# A nanobody against a bacterial TRAM domain protein

The starting design is a 122-residue nanobody (VHH) that lies across the strands and adjoining loops of a TRAM domain-containing protein from a Dehalococcoidia bacterium.

Target sequence, possibly one domain of the protein: MEAILAAAEPYEIHGTRFFRIAWVTADDPDKVSQGRVAREGMYANPQPGDRVEIRVLLGVIDSVTKVEPAKDV

Starting nanobody: QVQLQESGGGLVQAGGSLRLSCAVSGSISGIALMGWYRQAPGKQREFVASITRGGDIYYRDSVKGRFTISRDNAKNTVYLQMNSLKPEDTAVYYCNALRWGGRTLSDVYNYWGQGTQVTVSS

Modelled complex:
């Protein structure tokens, strides 16, 4: 699903590294959703405000990838 | 607390231009994204444009090439330059800010302005 990354904080449980993330959809930015993703499933240098693709598999966030900004020449 | 104040709306003929402004005040540190939404009567609010703290810009497809978002950091103001306006651009335009004020996810907030009317006559 496409979303806007609102916050990303690194988090560690027993040596396993995650990001805890907050995100909204562009259609409903007042509804903030939360989840976590393993460090391996997150793109490099996530920044609040980035447009992202969130892939969910079996109720778990499997990956978060950055969507390219508008292609305006 | 963040306060947003839009200005620059009005009545314009099709093909014309308007520039909207959104002045930001209050706790402005931590604002990650600012943008514009619009809502026409009987329709759902829709995304128009946004600009991130880092300067990345996103547009709704139907306005790309006609609208330009920009920011003046010294004035804490975001602008929407609207060119080649069409009757279907008629709506109330809302400024929006997405703020993350801390290191926890519970510190994420959206802020909205009061809206400014844009009317494009055919």
């Amino acid at each position: 699903m496409e979303a806007i990354l609102a916050a990303a904080e690194p988090y560690e449980i027993h040596g396993t590294r995650f990001f805890r993330i907050a995100w909204v959809t562009a259609d409903d930015p007042d509804k903030v959703s939360q989840g976590r993703v393993a460090r391996e499933g997150m793109y490099a240098n996530p920044q609040p405000g980035d447009r992202v693709e969130i892939r969910v598999l079996l109720g778990v966030i499997d990956s978060v990838t950055k969507v390219e900004p508008a292609k305006d020449v | 607390q963040v306060q947003l104040q839009e200005s620059g709306g009005g009545l314009v003929q099709a093909g014309g231009s308007l520039r909207l402004s959104c002045a930001v005040s209050g706790s402005i540190s931590g604002i990650a994204l600012m943008g514009w939404y619009r809502q026409a009567p009987g329709k759902q609010r829709e995304f128009v444009a946004s600009i991130t703290r880092g300067g990345d810009i996103y547009y709704r497809d139907s306005v790309k090439g006609r609208f330009t978002i920009s920011r003046d950091n010294a004035k804490n103001t975001v602008y929407l330059q609207m060119n080649s306006l069409k009757p279907e651009d008629t709506a109330v335009y809302y400024c929006n800010a997405l703020r993350w004020g801390g290191r926890t996810l519970s510190d994420v907030y959206n802020y909205w302005g009061q809206g400014t009317q844009v009317t494009v006559s055919s």

Residues are numbered sequentially along each chain, not by an antibody scheme. The binder's CDR3 loop lays Leu98, Trp100, Leu105 and Val108 over a largely nonpolar surface around target Ala6, Ala7 and Ala22. CDR1 rests by target Pro48 and Gly49, while CDR2 runs past target Asp50, Arg51 and Lys66 toward the C-terminal tail. The framework takes part too, with Tyr37, Arg45, Phe47 and Trp112 meeting the target loop from Ala26 to Asp30.

Nothing here is measured in a laboratory: the structures are computed, and each outcome reflects how a prediction model judges the interface. Each trial mutates the best design so far, called the parent, and is compared with it.

## The base of CDR3 and the flank of CDR2

Trial 1 makes Leu98Val in CDR3, and the variant is predicted to bind far more weakly. The parent's leucine rests against target Ala6, whereas with valine the nanobody cannot be placed reliably. Valine is also nonpolar, but it is shorter and branches next to the backbone, so reach and shape probably matter here.

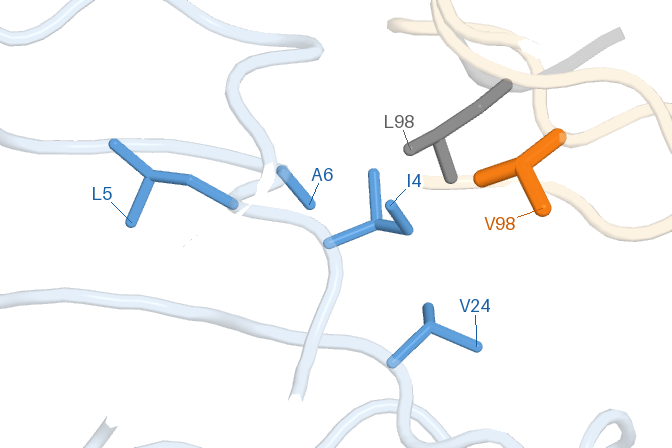
Leu98Val, with the old side chain in gray, the new one in orange, and target Ile4, Leu5, Ala6 and Val24 in blue. Only one of the repeated predictions is pictured each time, with dashes for its possible hydrogen bonds; the text goes by what most predictions agree on, which may be fewer bonds.

Trial 2, Tyr59Gly in CDR2, comes out far ahead in the prediction and becomes the parent. The tyrosine only grazes target Ala70, and the glycine only grazes target Val73. Elsewhere, binder Lys64 gains contact with that valine, and binder Leu105 with target Glu9. Removing the ring may let the target's tail settle against the nanobody.

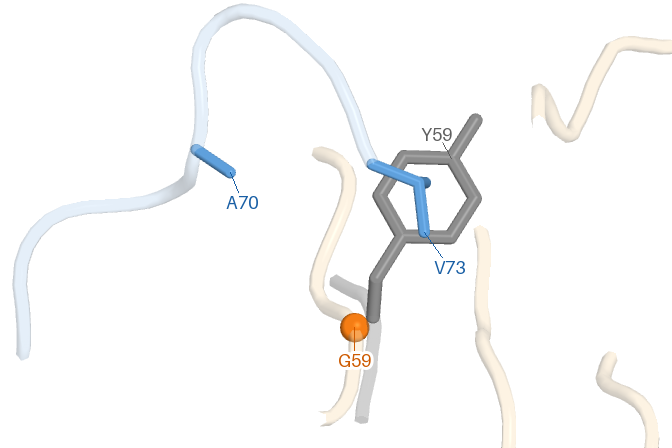
Tyr59Gly beside target Ala70 and Val73.

With Asp56Ser in CDR2, trial 3, the modelled interaction gets much weaker. The aspartate forms a salt bridge with target Lys66 and touches target Pro69, although it also lies near the like charge of target Asp50. The serine variant has no dependable binding arrangement, suggesting that this particular parent relies on the salt bridge.

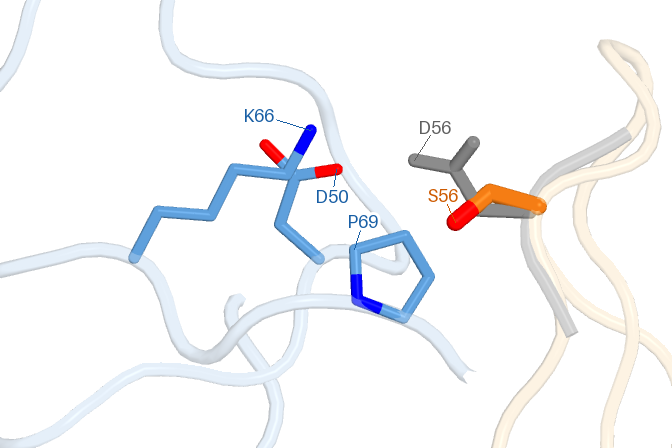
Asp56Ser, overlaid on the parent's pose, with target Asp50, Lys66 and Pro69.

Trial 4 combines Ile57Val in CDR2 with Trp100Ile in CDR3, and the pair is expected to hurt. Position 57 keeps its backbone hydrogen bond to target Ala70, and the framework gains contacts with the tail. Ile100 still meets target Pro48 but exchanges the tryptophan's contacts with target Ala7 and Glu9 for Ala6, while binder Leu105 loses target Gln34. Losing the broad ring may be the cost, though neither mutation is tested alone.

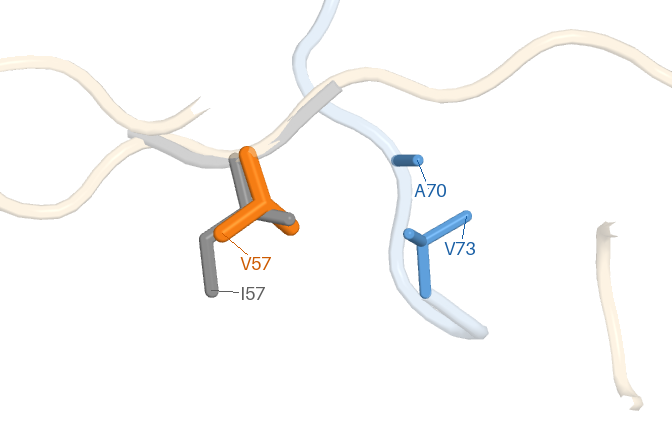
Ile57Val alongside target Ala70 and Val73.

Leu98Phe and Gly102Thr, made together in CDR3 in trial 5, are expected to reduce affinity sharply. In the parent, Leu98 sits on target Ala6 and Gly102 just brushes target Glu9; the variant finds no convincing position on the target. The ring may be too bulky, or threonine may restrict a loop shape that glycine allows.

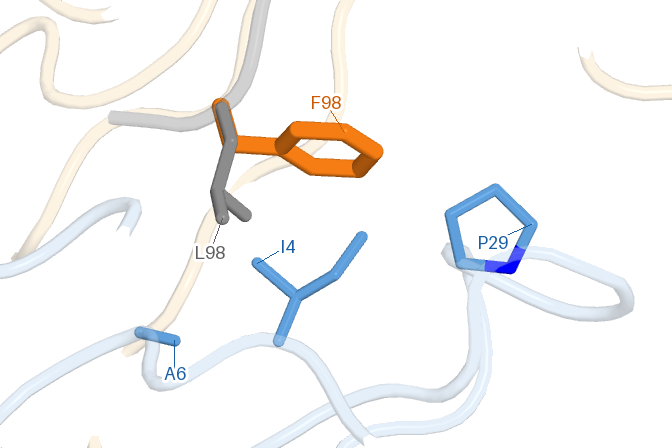
Leu98Phe, overlaid on the parent's pose, with target Ile4, Ala6 and Pro29.

## Around target Gly49 and the neighbouring strands

Trial 6 introduces Thr52Asn and Ile57Lys in CDR2, and the design is predicted to bind more tightly. Where threonine simply leans on target Gly49, asparagine adds hydrogen bonds to that residue's backbone and to target Asp50. Lys57 preserves the isoleucine's contacts with target Ala70 and Val73. In the framework, Lys64 moves from target Val73 to Asp72, Gly65 pairs with the backbone of that aspartate, and Thr68 meets the valine. The amide's bonds are a plausible source of the gain, but the credit belongs to the pair, and both are carried forward.

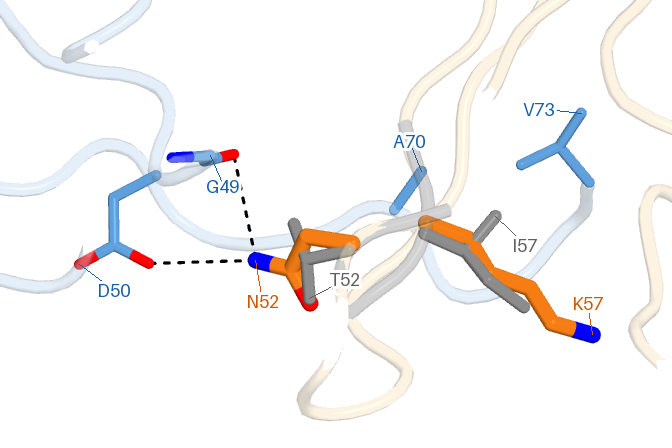
Thr52Asn and Ile57Lys with target Gly49, Asp50, Ala70 and Val73.

Trial 7, Leu33Ser in CDR1 with Ser106Thr in CDR3, comes out behind in the prediction. Leu33 covers target Ile4 and Gly49, but serine scarcely reaches the glycine, and binder Asn52 loses its hydrogen bond there. Position 106 stays at the fringe of target Gln34 either way, so lost nonpolar contact at position 33 is the likelier cause.

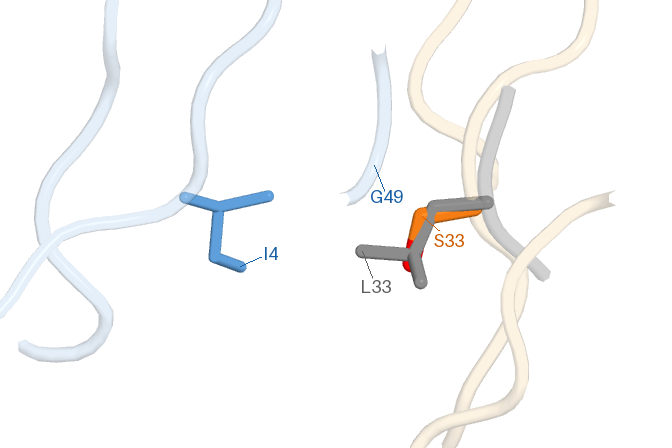
Leu33Ser facing target Ile4 and Gly49.

In trial 8, Leu98Glu makes the modelled interaction much weaker. Glutamate gives up target Ala6 and only skims target Val24 and Pro29. Binder Trp100 shifts from target Ala7 and Glu9 toward Ala6 and Gly49, and binder Asn52 loses its bond to that glycine. A carboxylate is costly to strip of water, and this nonpolar patch appears to offer nothing in return.

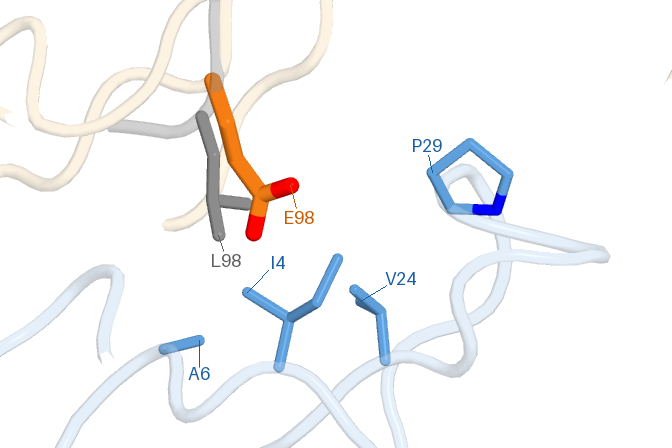
Leu98Glu among target Ile4, Ala6, Val24 and Pro29.

Trial 9 pairs Asn52Asp with Leu98Ser and is expected to hurt greatly. The parent's hydrogen bonds to target Gly49 and Asp50 and its contact with target Ala6 have no counterparts to inspect, because the variant's placement is too uncertain. Aspartate would bring negative charge near target Asp50, and serine would leave the leucine's space unfilled; either could be responsible.

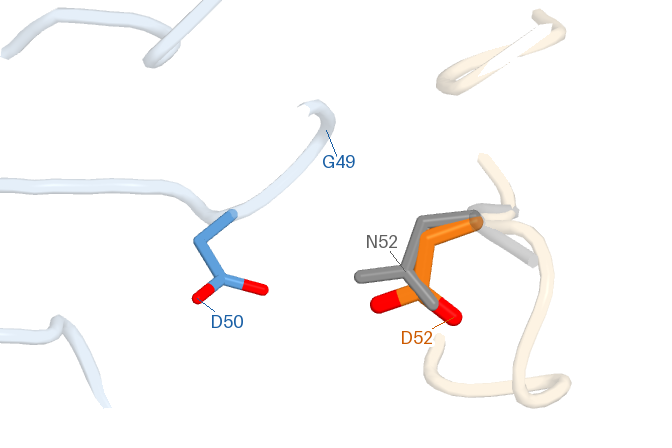
Asn52Asp, overlaid on the parent's pose, with target Gly49 and Asp50.

Asn52Arg, alone in trial 10, is expected to reduce affinity. Arginine makes a salt bridge with target Asp50, bonds to the backbone of target Pro48 and reaches target Gln47. However, the hydrogen bond to target Gly49 disappears, and binder Phe47 leaves target Ala26. Complementary charge apparently does not make up for the fit of a compact amide.

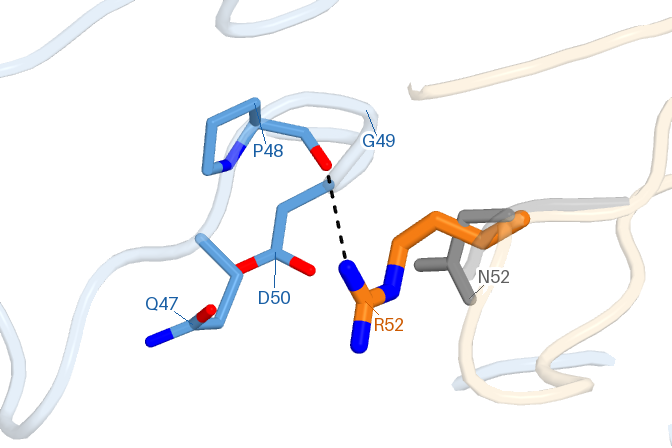
Asn52Arg along target Gln47, Pro48, Gly49 and Asp50.

Trial 11 applies Asp56Ser to the current parent, and predicted binding is essentially unchanged. Serine stays against target Pro69, shedding both the salt bridge to target Lys66 and the like-charge approach to target Asp50, while binder Tyr58 gains a hydrogen bond to the backbone of target Arg51. The contrast with trial 3 suggests that Asn52 and Lys57 together leave CDR2 less dependent on the bridge. The parent keeps Asp56.

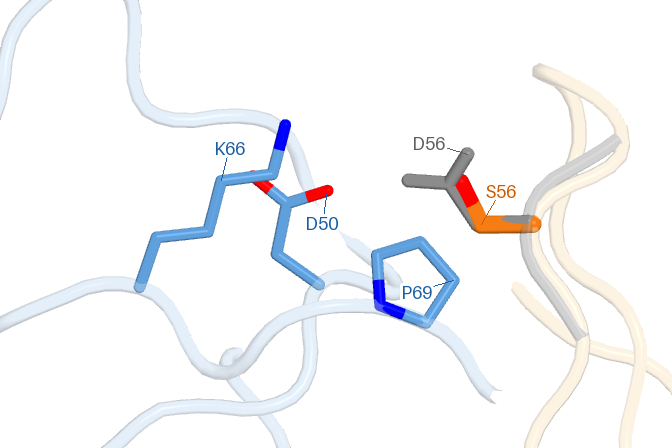
Asp56Ser near target Asp50, Lys66 and Pro69.

## The strand surface and its edges

Trial 12 makes Val108Leu in CDR3, and the variant comes out far behind in the prediction. Both side chains touch target Ala6 and Val32, so the local contacts do not explain it. Farther away, binder Phe47 loses target Ala26, binder Trp100 loses target Glu9, and binder Asn52 loses its bond to target Gly49. The extra carbon may wedge a close-fitting interface apart.

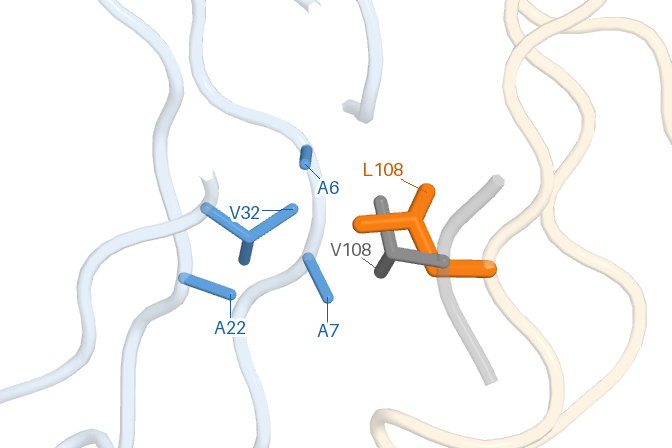
Val108Leu over target Ala6, Ala7, Ala22 and Val32.

With Leu33Tyr in CDR1 and Tyr58Arg in CDR2, the design in trial 13 is predicted to bind much more weakly. Tyr33 keeps target Ile4 but not Gly49. The parent's Tyr58 lies against target Arg51 and Pro69, and arginine replaces that packing with a close approach of positive charges. The binder also loses Phe47's contact with target Arg51, the hydrogen bond to target Asp50 and the salt bridge to target Lys66. Repulsion and added bulk could both contribute.

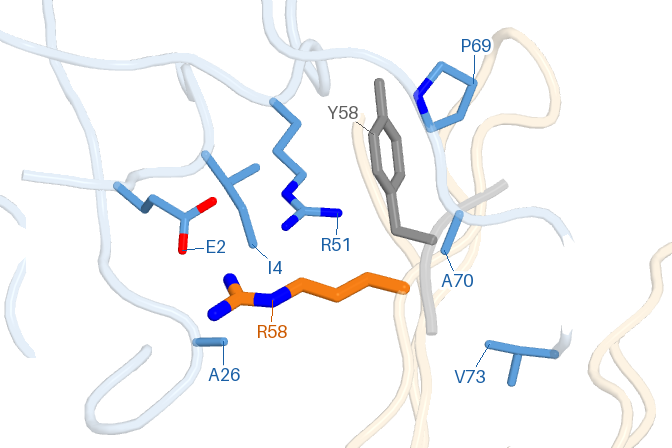
Tyr58Arg with target residues including Ala26, Arg51 and Pro69.

Trial 14 brings Leu98Trp and Leu105Glu into CDR3, and the modelled interaction weakens greatly. Trp98 meets target Val24, Pro29 and Val32 instead of Ala6, and binder Val108 loses its contact with target Val32. Leu105 spans target Ala7, Glu9, Arg20, Ile21, Ala22 and Gln34, whereas glutamate retains only the glutamine, to which it hydrogen-bonds. That bond seems a poor exchange for broad packing, although the mutation at 98 may be damaging in itself.

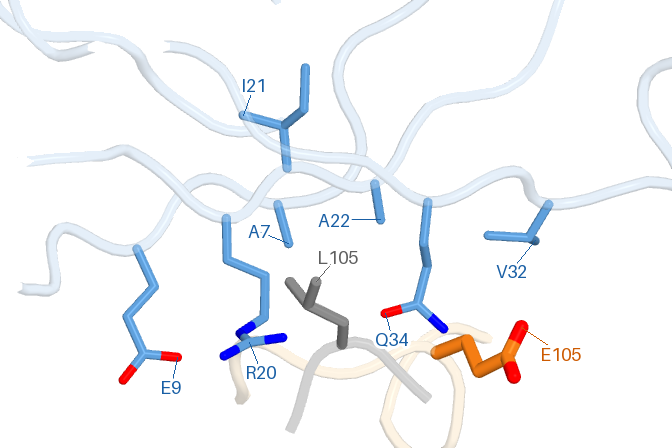
Leu105Glu with target residues including Ala7, Arg20, Ala22 and Gln34.

In trial 15, the CDR3 mutations Leu105Ile and Asn110His are expected to reduce affinity substantially. Isoleucine holds most of the leucine's site but misses target Ala7 and Glu9. Histidine stays on target Pro29 without the asparagine's hydrogen bond to its backbone. Binder Asn52 also loses its bond to target Gly49, and binder Trp100 leaves target Glu9, so modest changes of shape may spread through the interface.

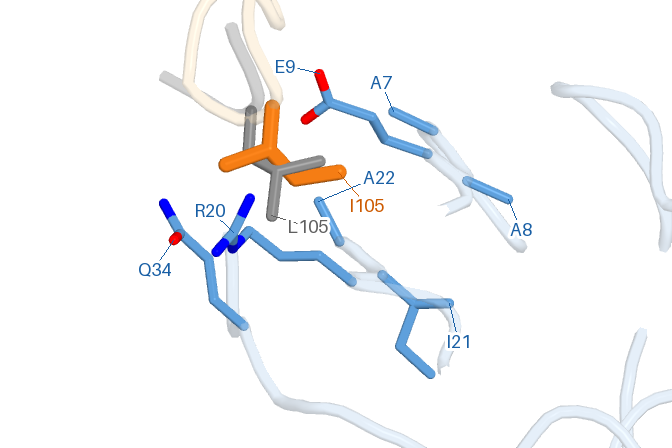
Leu105Ile with target residues including Ala7, Glu9, Ile21 and Gln34.

Trial 16, Ala32Trp in CDR1 with Arg103His in CDR3, comes out about level in the prediction and is not carried forward. Tryptophan touches target Pro48 just as alanine does, and position 103 remains marginal to target Glu9, which binder Trp100 no longer contacts. Both positions probably lie at the rim, where a different side chain finds room but no new partner.

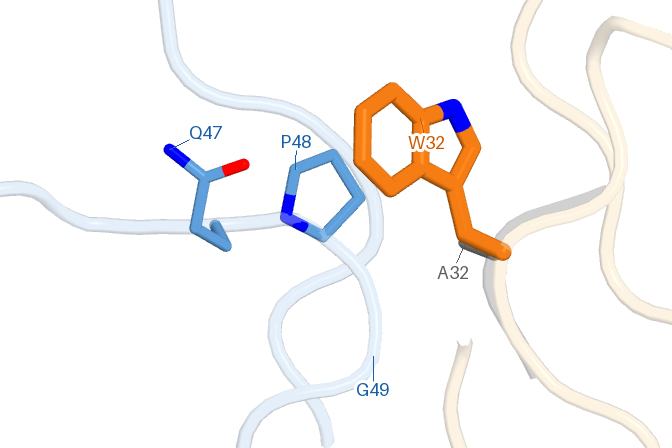
Ala32Trp beside target Gln47, Pro48 and Gly49.

Thr104Asn joins Val108Leu in CDR3 for trial 17, a combination expected to hurt severely. Position 104 goes from a glancing contact with target Glu9 to none that persists. Leu108 again touches target Ala6 and Val32, but binder Leu98 loses that alanine, and binder Asn52 and Trp100 suffer the same losses as in trial 12. That trial suggests Val108Leu is enough to account for the result.

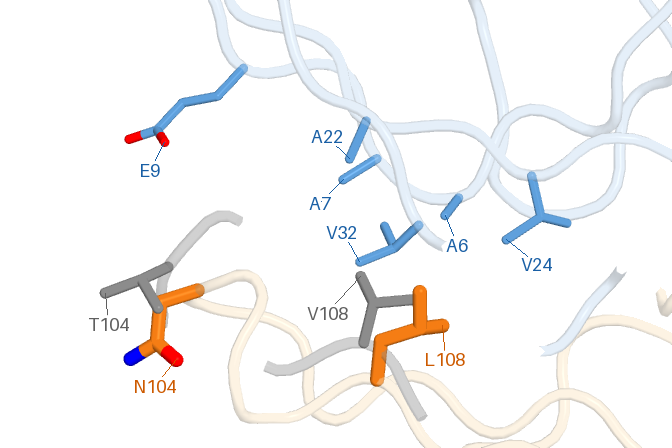
Thr104Asn and Val108Leu with target residues including Ala6, Glu9 and Val32.

## Target Arg51 and the loop from Ala26 to Asp30

Trial 18 combines Asn52Asp and Tyr58Arg in CDR2, and it falls far behind in the prediction. Asp52 makes none of the asparagine's hydrogen bonds, and Arg58 moves onto target Ala26 while remaining near the like charge of target Arg51. The whole nanobody shifts, with binder Asp56 now bridging to that arginine and binder Leu33 leaving target Gly49. Each mutation puts a charge near a like one in the parent's arrangement, which may drive the movement.

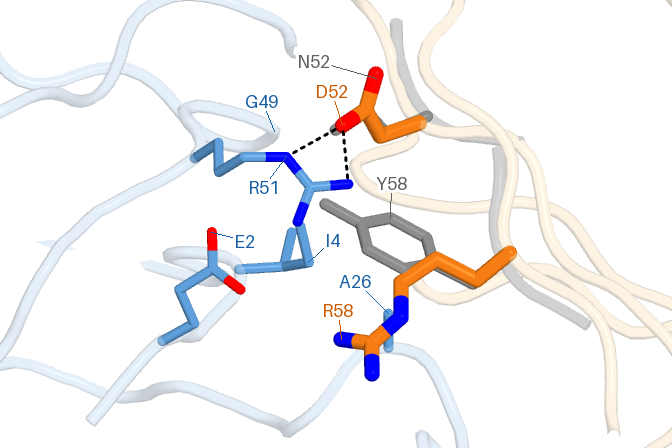
Asn52Asp and Tyr58Arg, with the parent overlaid on the new pose, near target Ile4, Ala26, Gly49 and Arg51.

Trial 19 makes Tyr109Arg and Asn110Ser in CDR3, and the pair is expected to enhance affinity. Neither residue at 109 holds a lasting contact with the target. Ser110 stays against target Pro29 but hydrogen-bonds to target Asp30 instead of the proline's backbone. Elsewhere, binder Tyr58 gains a bond to the backbone of target Arg51, and binder Asn52 loses its bond to target Asp50. These exchanges do not clearly explain the gain or assign it to either mutation. Both are kept.

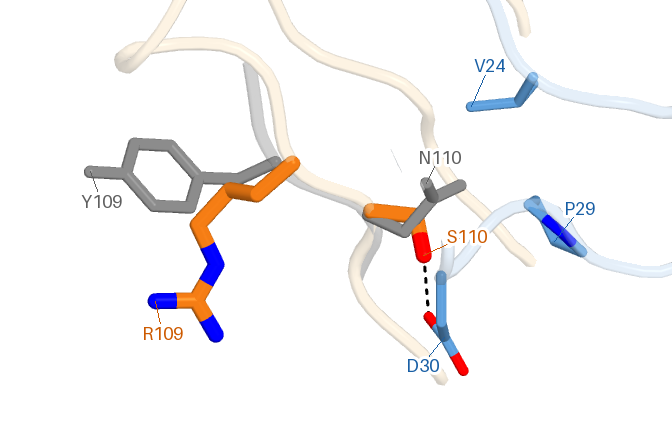
Tyr109Arg and Asn110Ser near target Val24, Pro29 and Asp30.

## The interface as a whole

The best design is that of trial 19, carrying Thr52Asn, Ile57Lys, Tyr59Gly, Tyr109Arg and Asn110Ser. Its interface is modelled with confidence, and it is predicted to bind far more tightly than the starting nanobody.

Final sequence: QVQLQESGGGLVQAGGSLRLSCAVSGSISGIALMGWYRQAPGKQREFVASINRGGDKYGRDSVKGRFTISRDNAKNTVYLQMNSLKPEDTAVYYCNALRWGGRTLSDVRSYWGQGTQVTVSS

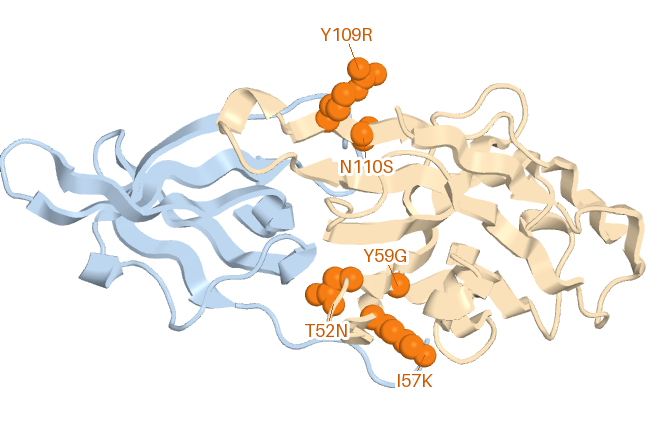
The final complex, with the target in pale blue, the binder in pale orange and the side chains that differ from the start as orange spheres.

The predictions favor closely sized nonpolar side chains over the target's alanine-rich strands. The binder's Leu98 and Val108 are the clearest cases, since even a conservative replacement of either carries a large predicted cost. Leu105, Trp100 and Leu33 extend this packing and appear worth keeping, though the evidence for them comes from paired mutations.

Around that core, the predictions favor neutral hydrogen-bonding groups on the binder: Asn52 at the backbone of target Gly49, Tyr58 along target Arg51, and Ser110 by target Asp30. The gains with Asn52 and Ser110 are shared with Lys57 and Arg109, respectively. Glycine at binder position 59 is the one improvement isolated by a single mutation, perhaps making room for the target's tail, which pairs with the binder's backbone at 57 and 65. Framework Tyr37, Arg45, Phe47 and Trp112 meet the target's Ala26 to Asp30 loop in both the starting and final designs, but are untested.

The changes to avoid, on these predictions, are a smaller, bulkier or charged residue at binder position 98, extra bulk at 108, arginine at 52, and probably like charges facing target Asp50 or Arg51. Binder positions 32 and 103 look tolerant, while Asp56 is best retained unless the rest of CDR2 is well anchored.